# Nanobody substitutions at the gp18 plug domain interface

A cysteine, the only one in the target sequence, lies in a loop beside the strands that form this binding site. The target was a cyanophage baseplate Pam3 plug gp18 domain-containing protein from Bacillota, and the binder was a nanobody. All structures and binding effects described here were computed, and none was measured.

Target sequence: MVNKINLTSIIDQTFSMTISWEDKNRSFTIHQSWNEEAEYWTIDLYDGNYRPLIMGIPLLCGHDLLEQYQYMQIGSLYIVNTGDSSIEQPSLMDIGNFELLWVTE

Starting nanobody: QVQLVESGGGLVQAGGSLRLSCAASRRGYIILVIAWFRQAPGKEREFVAKIRWSDGSTTYGDSVKGRFTISRDNAEYLVYLQMDSLKPEDTAVYYCAAKAINPRGPVVNQYDYWGQGTQVTVSS

Folding the sequences together gives this model.
Amino acid sequence: MVNKINLTSIIDQTFSMTISWEDKNRSFTIHQSWNEEAEYWTIDLYDGNYRPLIMGIPLLCGHDLLEQYQYMQIGSLYIVNTGDSSIEQPSLMDIGNFELLWVTE
Amino acid sequence: QVQLVESGGGLVQAGGSLRLSCAASRRGYIILVIAWFRQAPGKEREFVAKIRWSDGSTTYGDSVKGRFTISRDNAEYLVYLQMDSLKPEDTAVYYCAAKAINPRGPVVNQYDYWGQGTQVTVSS
């Protein structure tokens, strides 16, 4: 199952979403922020009761962002360029060209 | 790996219409974007149109806006290019291409999967 997380260009925002997991809808809360020092976007992932799951995930292309969290059995996470640019990594201005996809079983 | 098969090319007179089809076999890959490109002899490959699979949004090259329409069937991974008001300069080999995630391998941000192409010829 592929669930799109709708990112924004706002440098610090928290939002909730519902994903399909094991044929059930489950709510999550996501804090999206821009790290000015390191020059990349990050997200913090919370469950539906605002309990922390994974904090400080860097949104960088090239691999499953949940690779080191496979033991938690919460799926795989990818950020990919599906937009109109050839930019290899999400930047402050180009985040809209990227999709964040949460792949669940 | 993703396999792409184009069909629907042929000979058509200027001002006519033609509809191309692209059938994608994902084989466990996650399809992100399906796009059409074209290449005329002696020219560089040109972007024509794309459809983003997550939300169905479409983007067109400047030379085809208002004349071509990309769409998808409600059936999975079948994409169409409706070409109207065809001109001789639309003559080219048309390629279907895809961006996709291999869930068991490295993730790339490029069109890595290409069909063999279908010839479109527009005569005066």

Numbering runs sequentially along each chain rather than following an antibody scheme. Each candidate was made by substitution in the template, the best nanobody up to that point, and compared with it.

## CDR3 and CDR2 contacts

The first candidate combined I to V at position 101 with N to E at position 109, both in CDR3, and came out far behind in the prediction. In the template, I101 lay against target Y78 and V80, while N109 hydrogen-bonded to the backbone of target N81 and E88. The candidate could not be docked reliably, and neither substitution could be singled out.

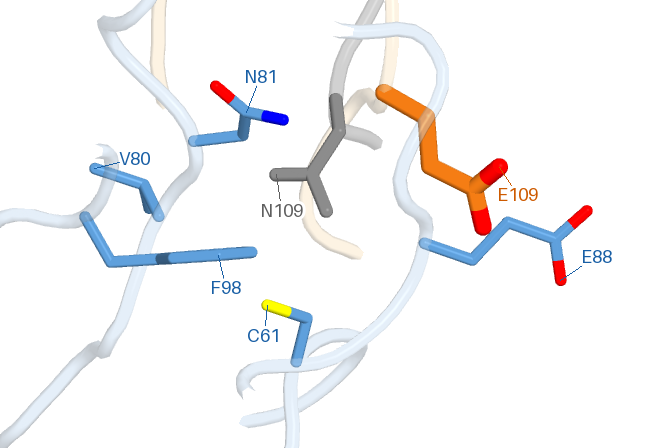
N to E at position 109 near target C61, N81 and E88, with the old side chain gray, the new one orange and target residues blue. These views use one predicted model apiece and draw its polar contacts as dashes; the text follows the consensus of the predictions, so the two can differ.

With S to E at position 54 in CDR2, computed binding fell sharply. The serine had hydrogen-bonded to target E99. No dependable complex emerged, plausibly because glutamate removed a donor and brought a negative charge to an acidic partner.

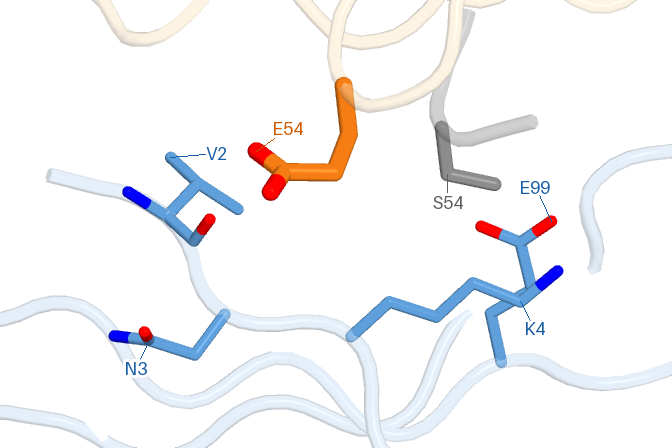
S to E at position 54 near target K4 and E99.

K to L at position 50 in CDR2 raised predicted affinity. The lysine had formed a salt bridge with target D84 and hydrogen bonds to the T82 and G83 backbone. Leucine instead rested against G83 and D84, while binder F47 gained contact with D84 and binder R52 bonded to the T82 backbone. Nonpolar cover may have suited this loop better than a charge that is costly to bury. This candidate became the template.

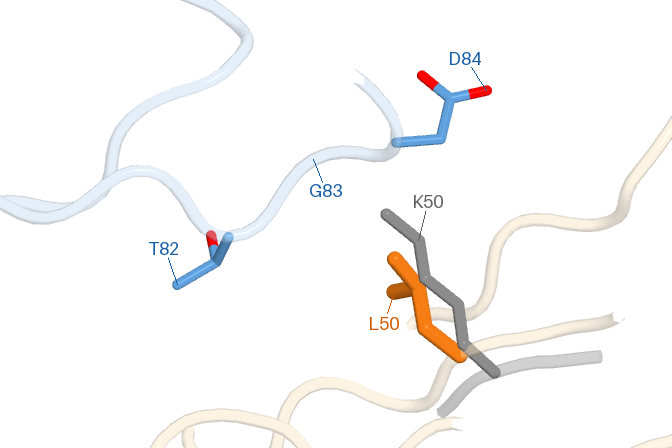
K to L at position 50 beside target T82, G83 and D84.

## CDR1 and the target strands

Pairing I to L at position 30 with L to V at position 32 improved the modelled interface. Residue 30 shifted from target V103 to V2, and the smaller V32 kept target V80 while adding L101. Binder R52 also gained a hydrogen bond to target T82 and contact with E99. The pair may have settled CDR1 more closely on the hydrophobic strands, although their contributions were not separated. Both were carried forward.

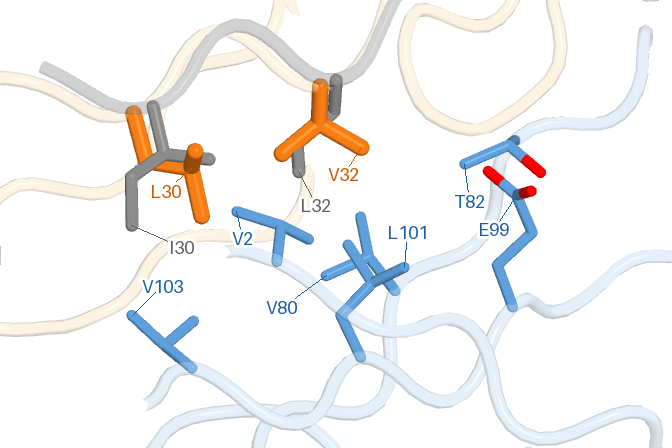
I to L at position 30 and L to V at position 32 near target V2, V80, L101 and V103.

## CDR3 and CDR2 around the strand and loops

P to Y at position 106 in CDR3 came out ahead in the prediction and entered the template. Neither residue touched the target consistently, so the contacts did not explain the gain. Removing proline may have relaxed the loop.

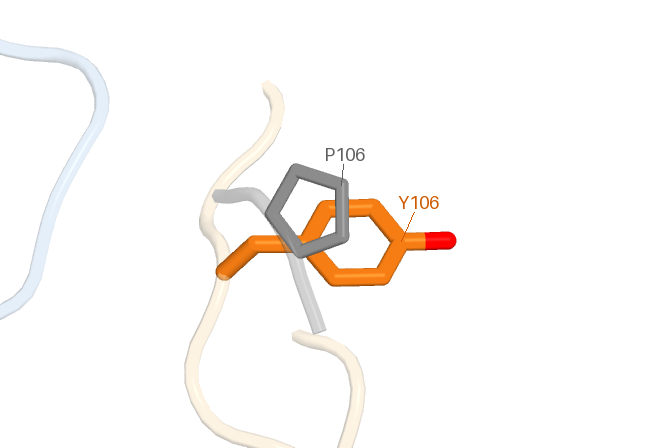
P to Y at position 106, with no target residue near enough to draw.

Predicted affinity was much lower after R to D at position 52 in CDR2. Arginine had hydrogen-bonded to target T82, including its backbone, and lain against E99. The short, acidic aspartate probably could neither replace those bonds nor sit comfortably near E99, and the model found no reliable placement.

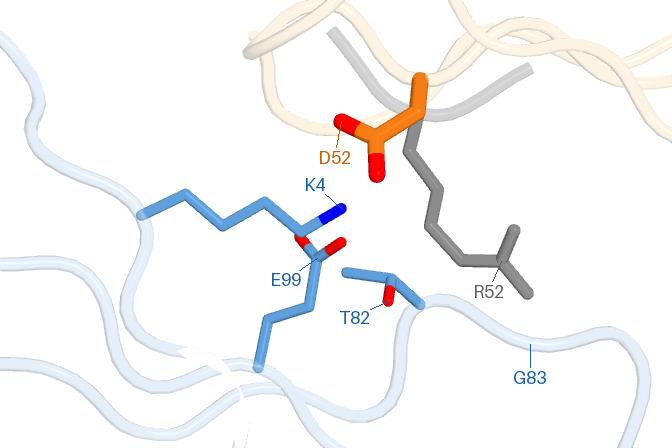
R to D at position 52 near target T82 and E99.

On its own, I to V at position 101 reduced computed binding. Valine still touched target Y78, but with one less carbon, which may have loosened the fit. Binder V107 lost contact with target H63, and new backbone hydrogen bonds to target G62 and D64 did not compensate.

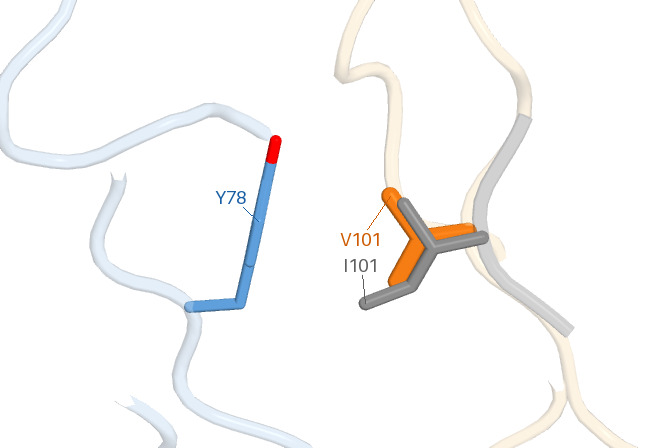
I to V at position 101 beside target Y78.

The modelled interface deteriorated with T to H at position 59 in CDR2. Histidine kept the threonine's contact with target D84 and added a hydrogen bond to it, while binder S54 drew away from target K4. The contacts gave no clear reason for the decline, but an extra hydrogen bond was evidently no guarantee of a gain.

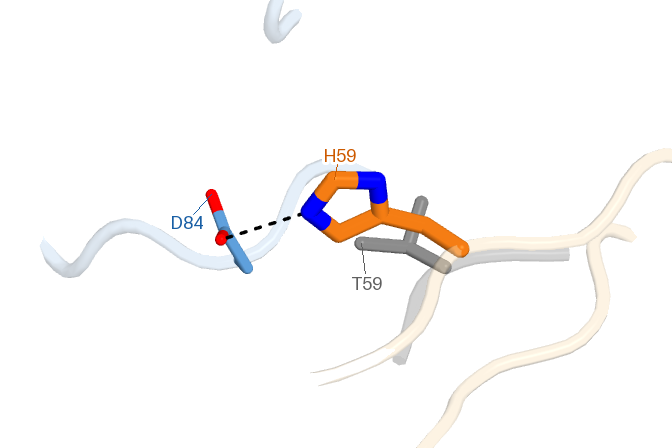
T to H at position 59 beside target D84.

V to N at position 107 in CDR3 fell far behind in the prediction. Valine had nestled against target G62, H63 and Y78, whereas asparagine retained only G62. A small polar amide was probably a poor partner for the two rings.

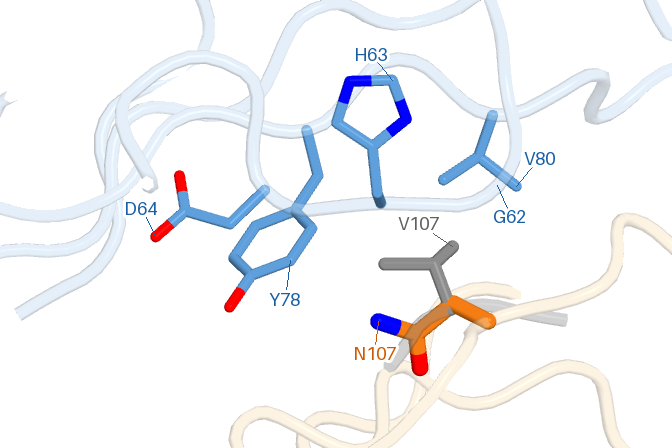
V to N at position 107 near target G62, H63 and Y78.

Tested alone, N to E at position 109 lowered predicted affinity. Glutamate still touched target C61 but lost the hydrogen bonds to the N81 and E88 backbone. Unlike the asparagine amide, its carboxylate cannot donate to backbone carbonyls, a likely cause of the decline.

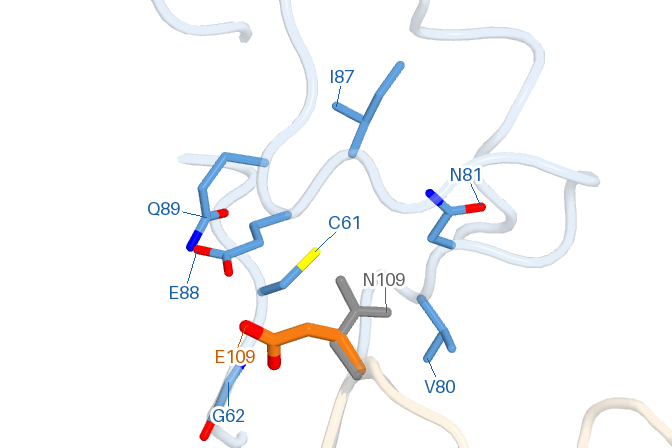
N to E at position 109 near target C61, N81 and E88.

S to D at position 54 sent computed binding steeply down. The serine's hydrogen bond to target E99 and its contact with K4 gave way to a close approach between aspartate and E99. Both acidic replacements had thus fared badly here, consistent with charge repulsion.

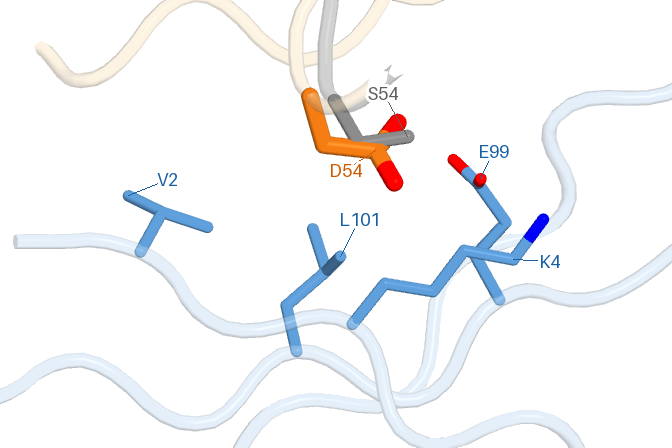
S to D at position 54 near target K4 and E99.

## CDR1 and CDR2 nonpolar contacts

A candidate with L to N at position 30 and L to F at position 50 had a much poorer modelled interface. N30 still touched target V2, and F50 still touched G83 and D84. However, binder V32, F47 and R52 lost their contacts with target V80, D84 and E99, respectively. A polar residue on a hydrophobic patch, a bulky ring crowding the loop, or both could have been responsible.

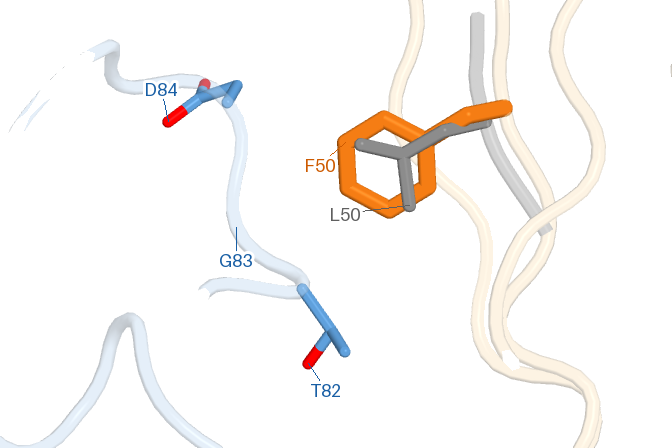
L to F at position 50 beside target T82, G83 and D84.

## CDR3 and its surroundings

Predicted affinity dropped greatly when K to Y at position 99 was combined with V to A at position 107. Binder K99 had hydrogen-bonded to the target N81 backbone, and V107 had covered target G62, H63 and Y78. Both interactions were presumably compromised, but without a credible bound structure the loss could not be apportioned.

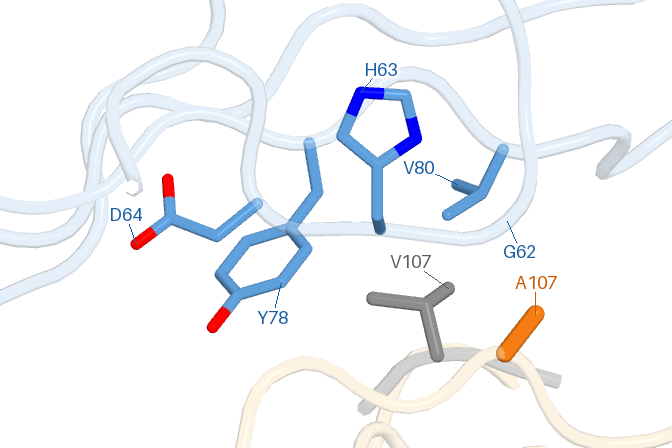
V to A at position 107 near target G62, H63 and Y78.

With V to Y at position 107, computed binding went up. Tyrosine kept the valine's partners, extended to target C61, I79 and V80, and hydrogen-bonded to the backbone of G62 and I79. Nearby, binder G105 bonded to the target D64 backbone, and binder Y106 now met target H63 and hydrogen-bonded to E67, although L30 lost target V2. The ring appeared to fill the space between loop and strand, with its hydroxyl offering a polar anchor. This candidate became the template.

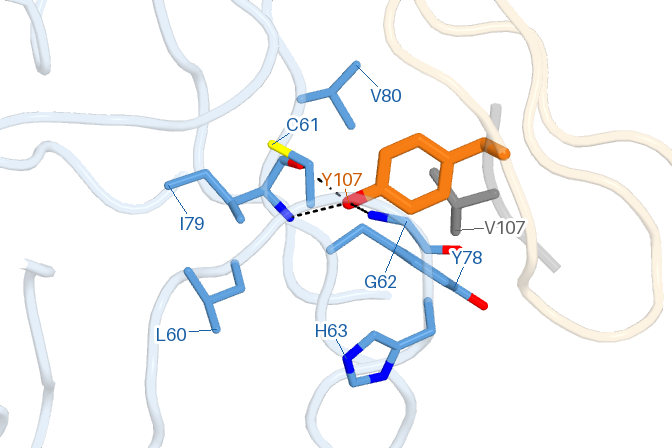
V to Y at position 107 among target C61, G62, H63, Y78, I79 and V80.

Y to R at position 107 came out behind in the prediction. Arginine only grazed target G62, and binder G105 lost its bond to target D64. A long, charged side chain apparently could not stand in for the ring.

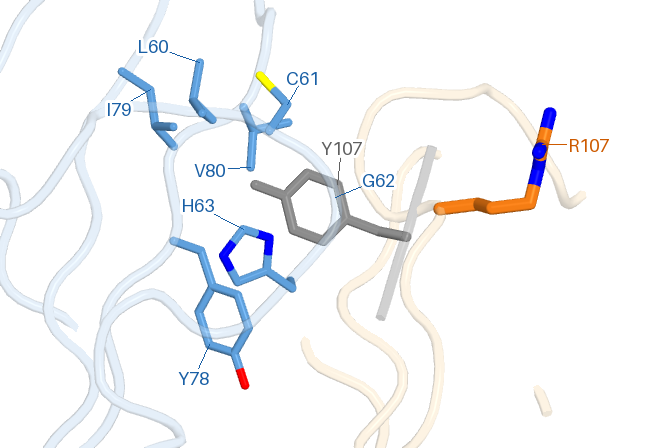
Y to R at position 107 near target G62, Y78 and I79.

Predicted affinity was also lower with Y to L at position 107. Leucine contacted target Y78 and V80 but lost the C61 to H63 loop and the bonds to G62 and I79. The bonds from binder G105 to target D64 and binder Y106 to target E67 disappeared too, though G105 gained one to Y78. Hydrophobicity alone seemed insufficient to bridge loop and strand.

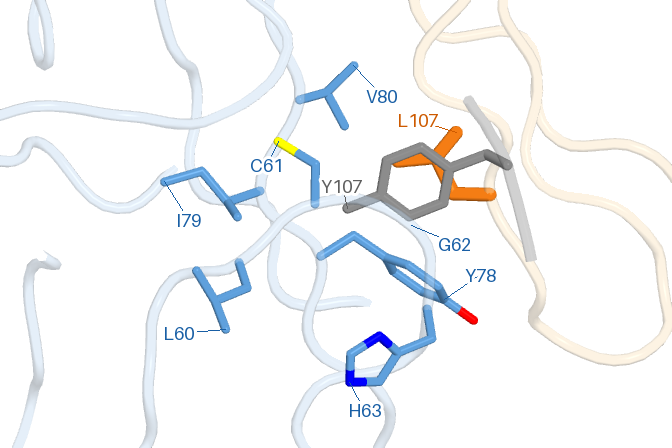
Y to L at position 107 near target G62, Y78 and V80.

D to A at position 112 in CDR3 left computed binding essentially unchanged. Neither side chain made a persistent target contact, and the template was retained.

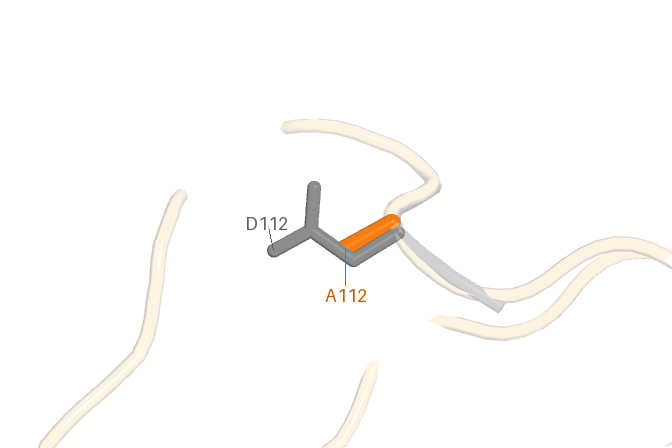
D to A at position 112, with no target residue near enough to draw.

## The complete interface

The best design carried L30, V32, L50, Y106 and Y107. It came out far ahead of the starting nanobody in the prediction, with a confidently modelled interface.

Final nanobody: QVQLVESGGGLVQAGGSLRLSCAASRRGYLIVVIAWFRQAPGKEREFVALIRWSDGSTTYGDSVKGRFTISRDNAEYLVYLQMDSLKPEDTAVYYCAAKAINPRGYYVNQYDYWGQGTQVTVSS

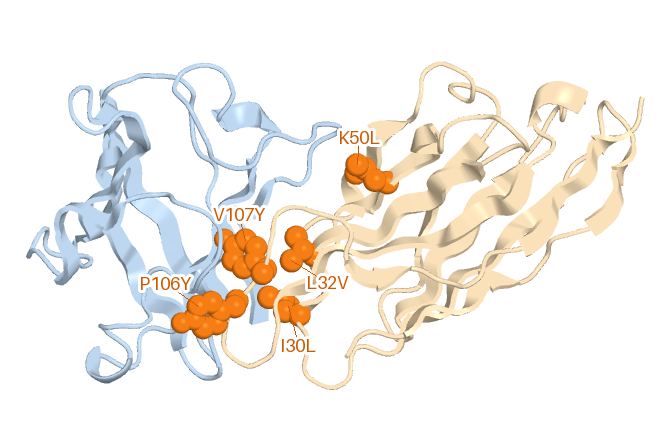
The final complex, with the target pale blue, the binder pale orange and side chains that differ from the start as orange spheres.

The predictions favored a CDR3 that bridged the target's C61 to D64 loop and Y78 to N81 strand. Tyrosine served best at binder position 107, supported by tyrosine at 106, isoleucine at 101 against target Y78, and backbone-bonding N109 and K99. In CDR2, they favored R52 against target T82, a small neutral donor at 54 facing target E99, and leucine over lysine at 50. Aliphatic residues at 30 and 32 were favored as a pair, with V32 covering target V80 and L101.

The predictions argued against acidic side chains at binder positions 52, 54 and 109, valine at 101, histidine at 59, and polar, charged or purely aliphatic replacements for the ring at 107.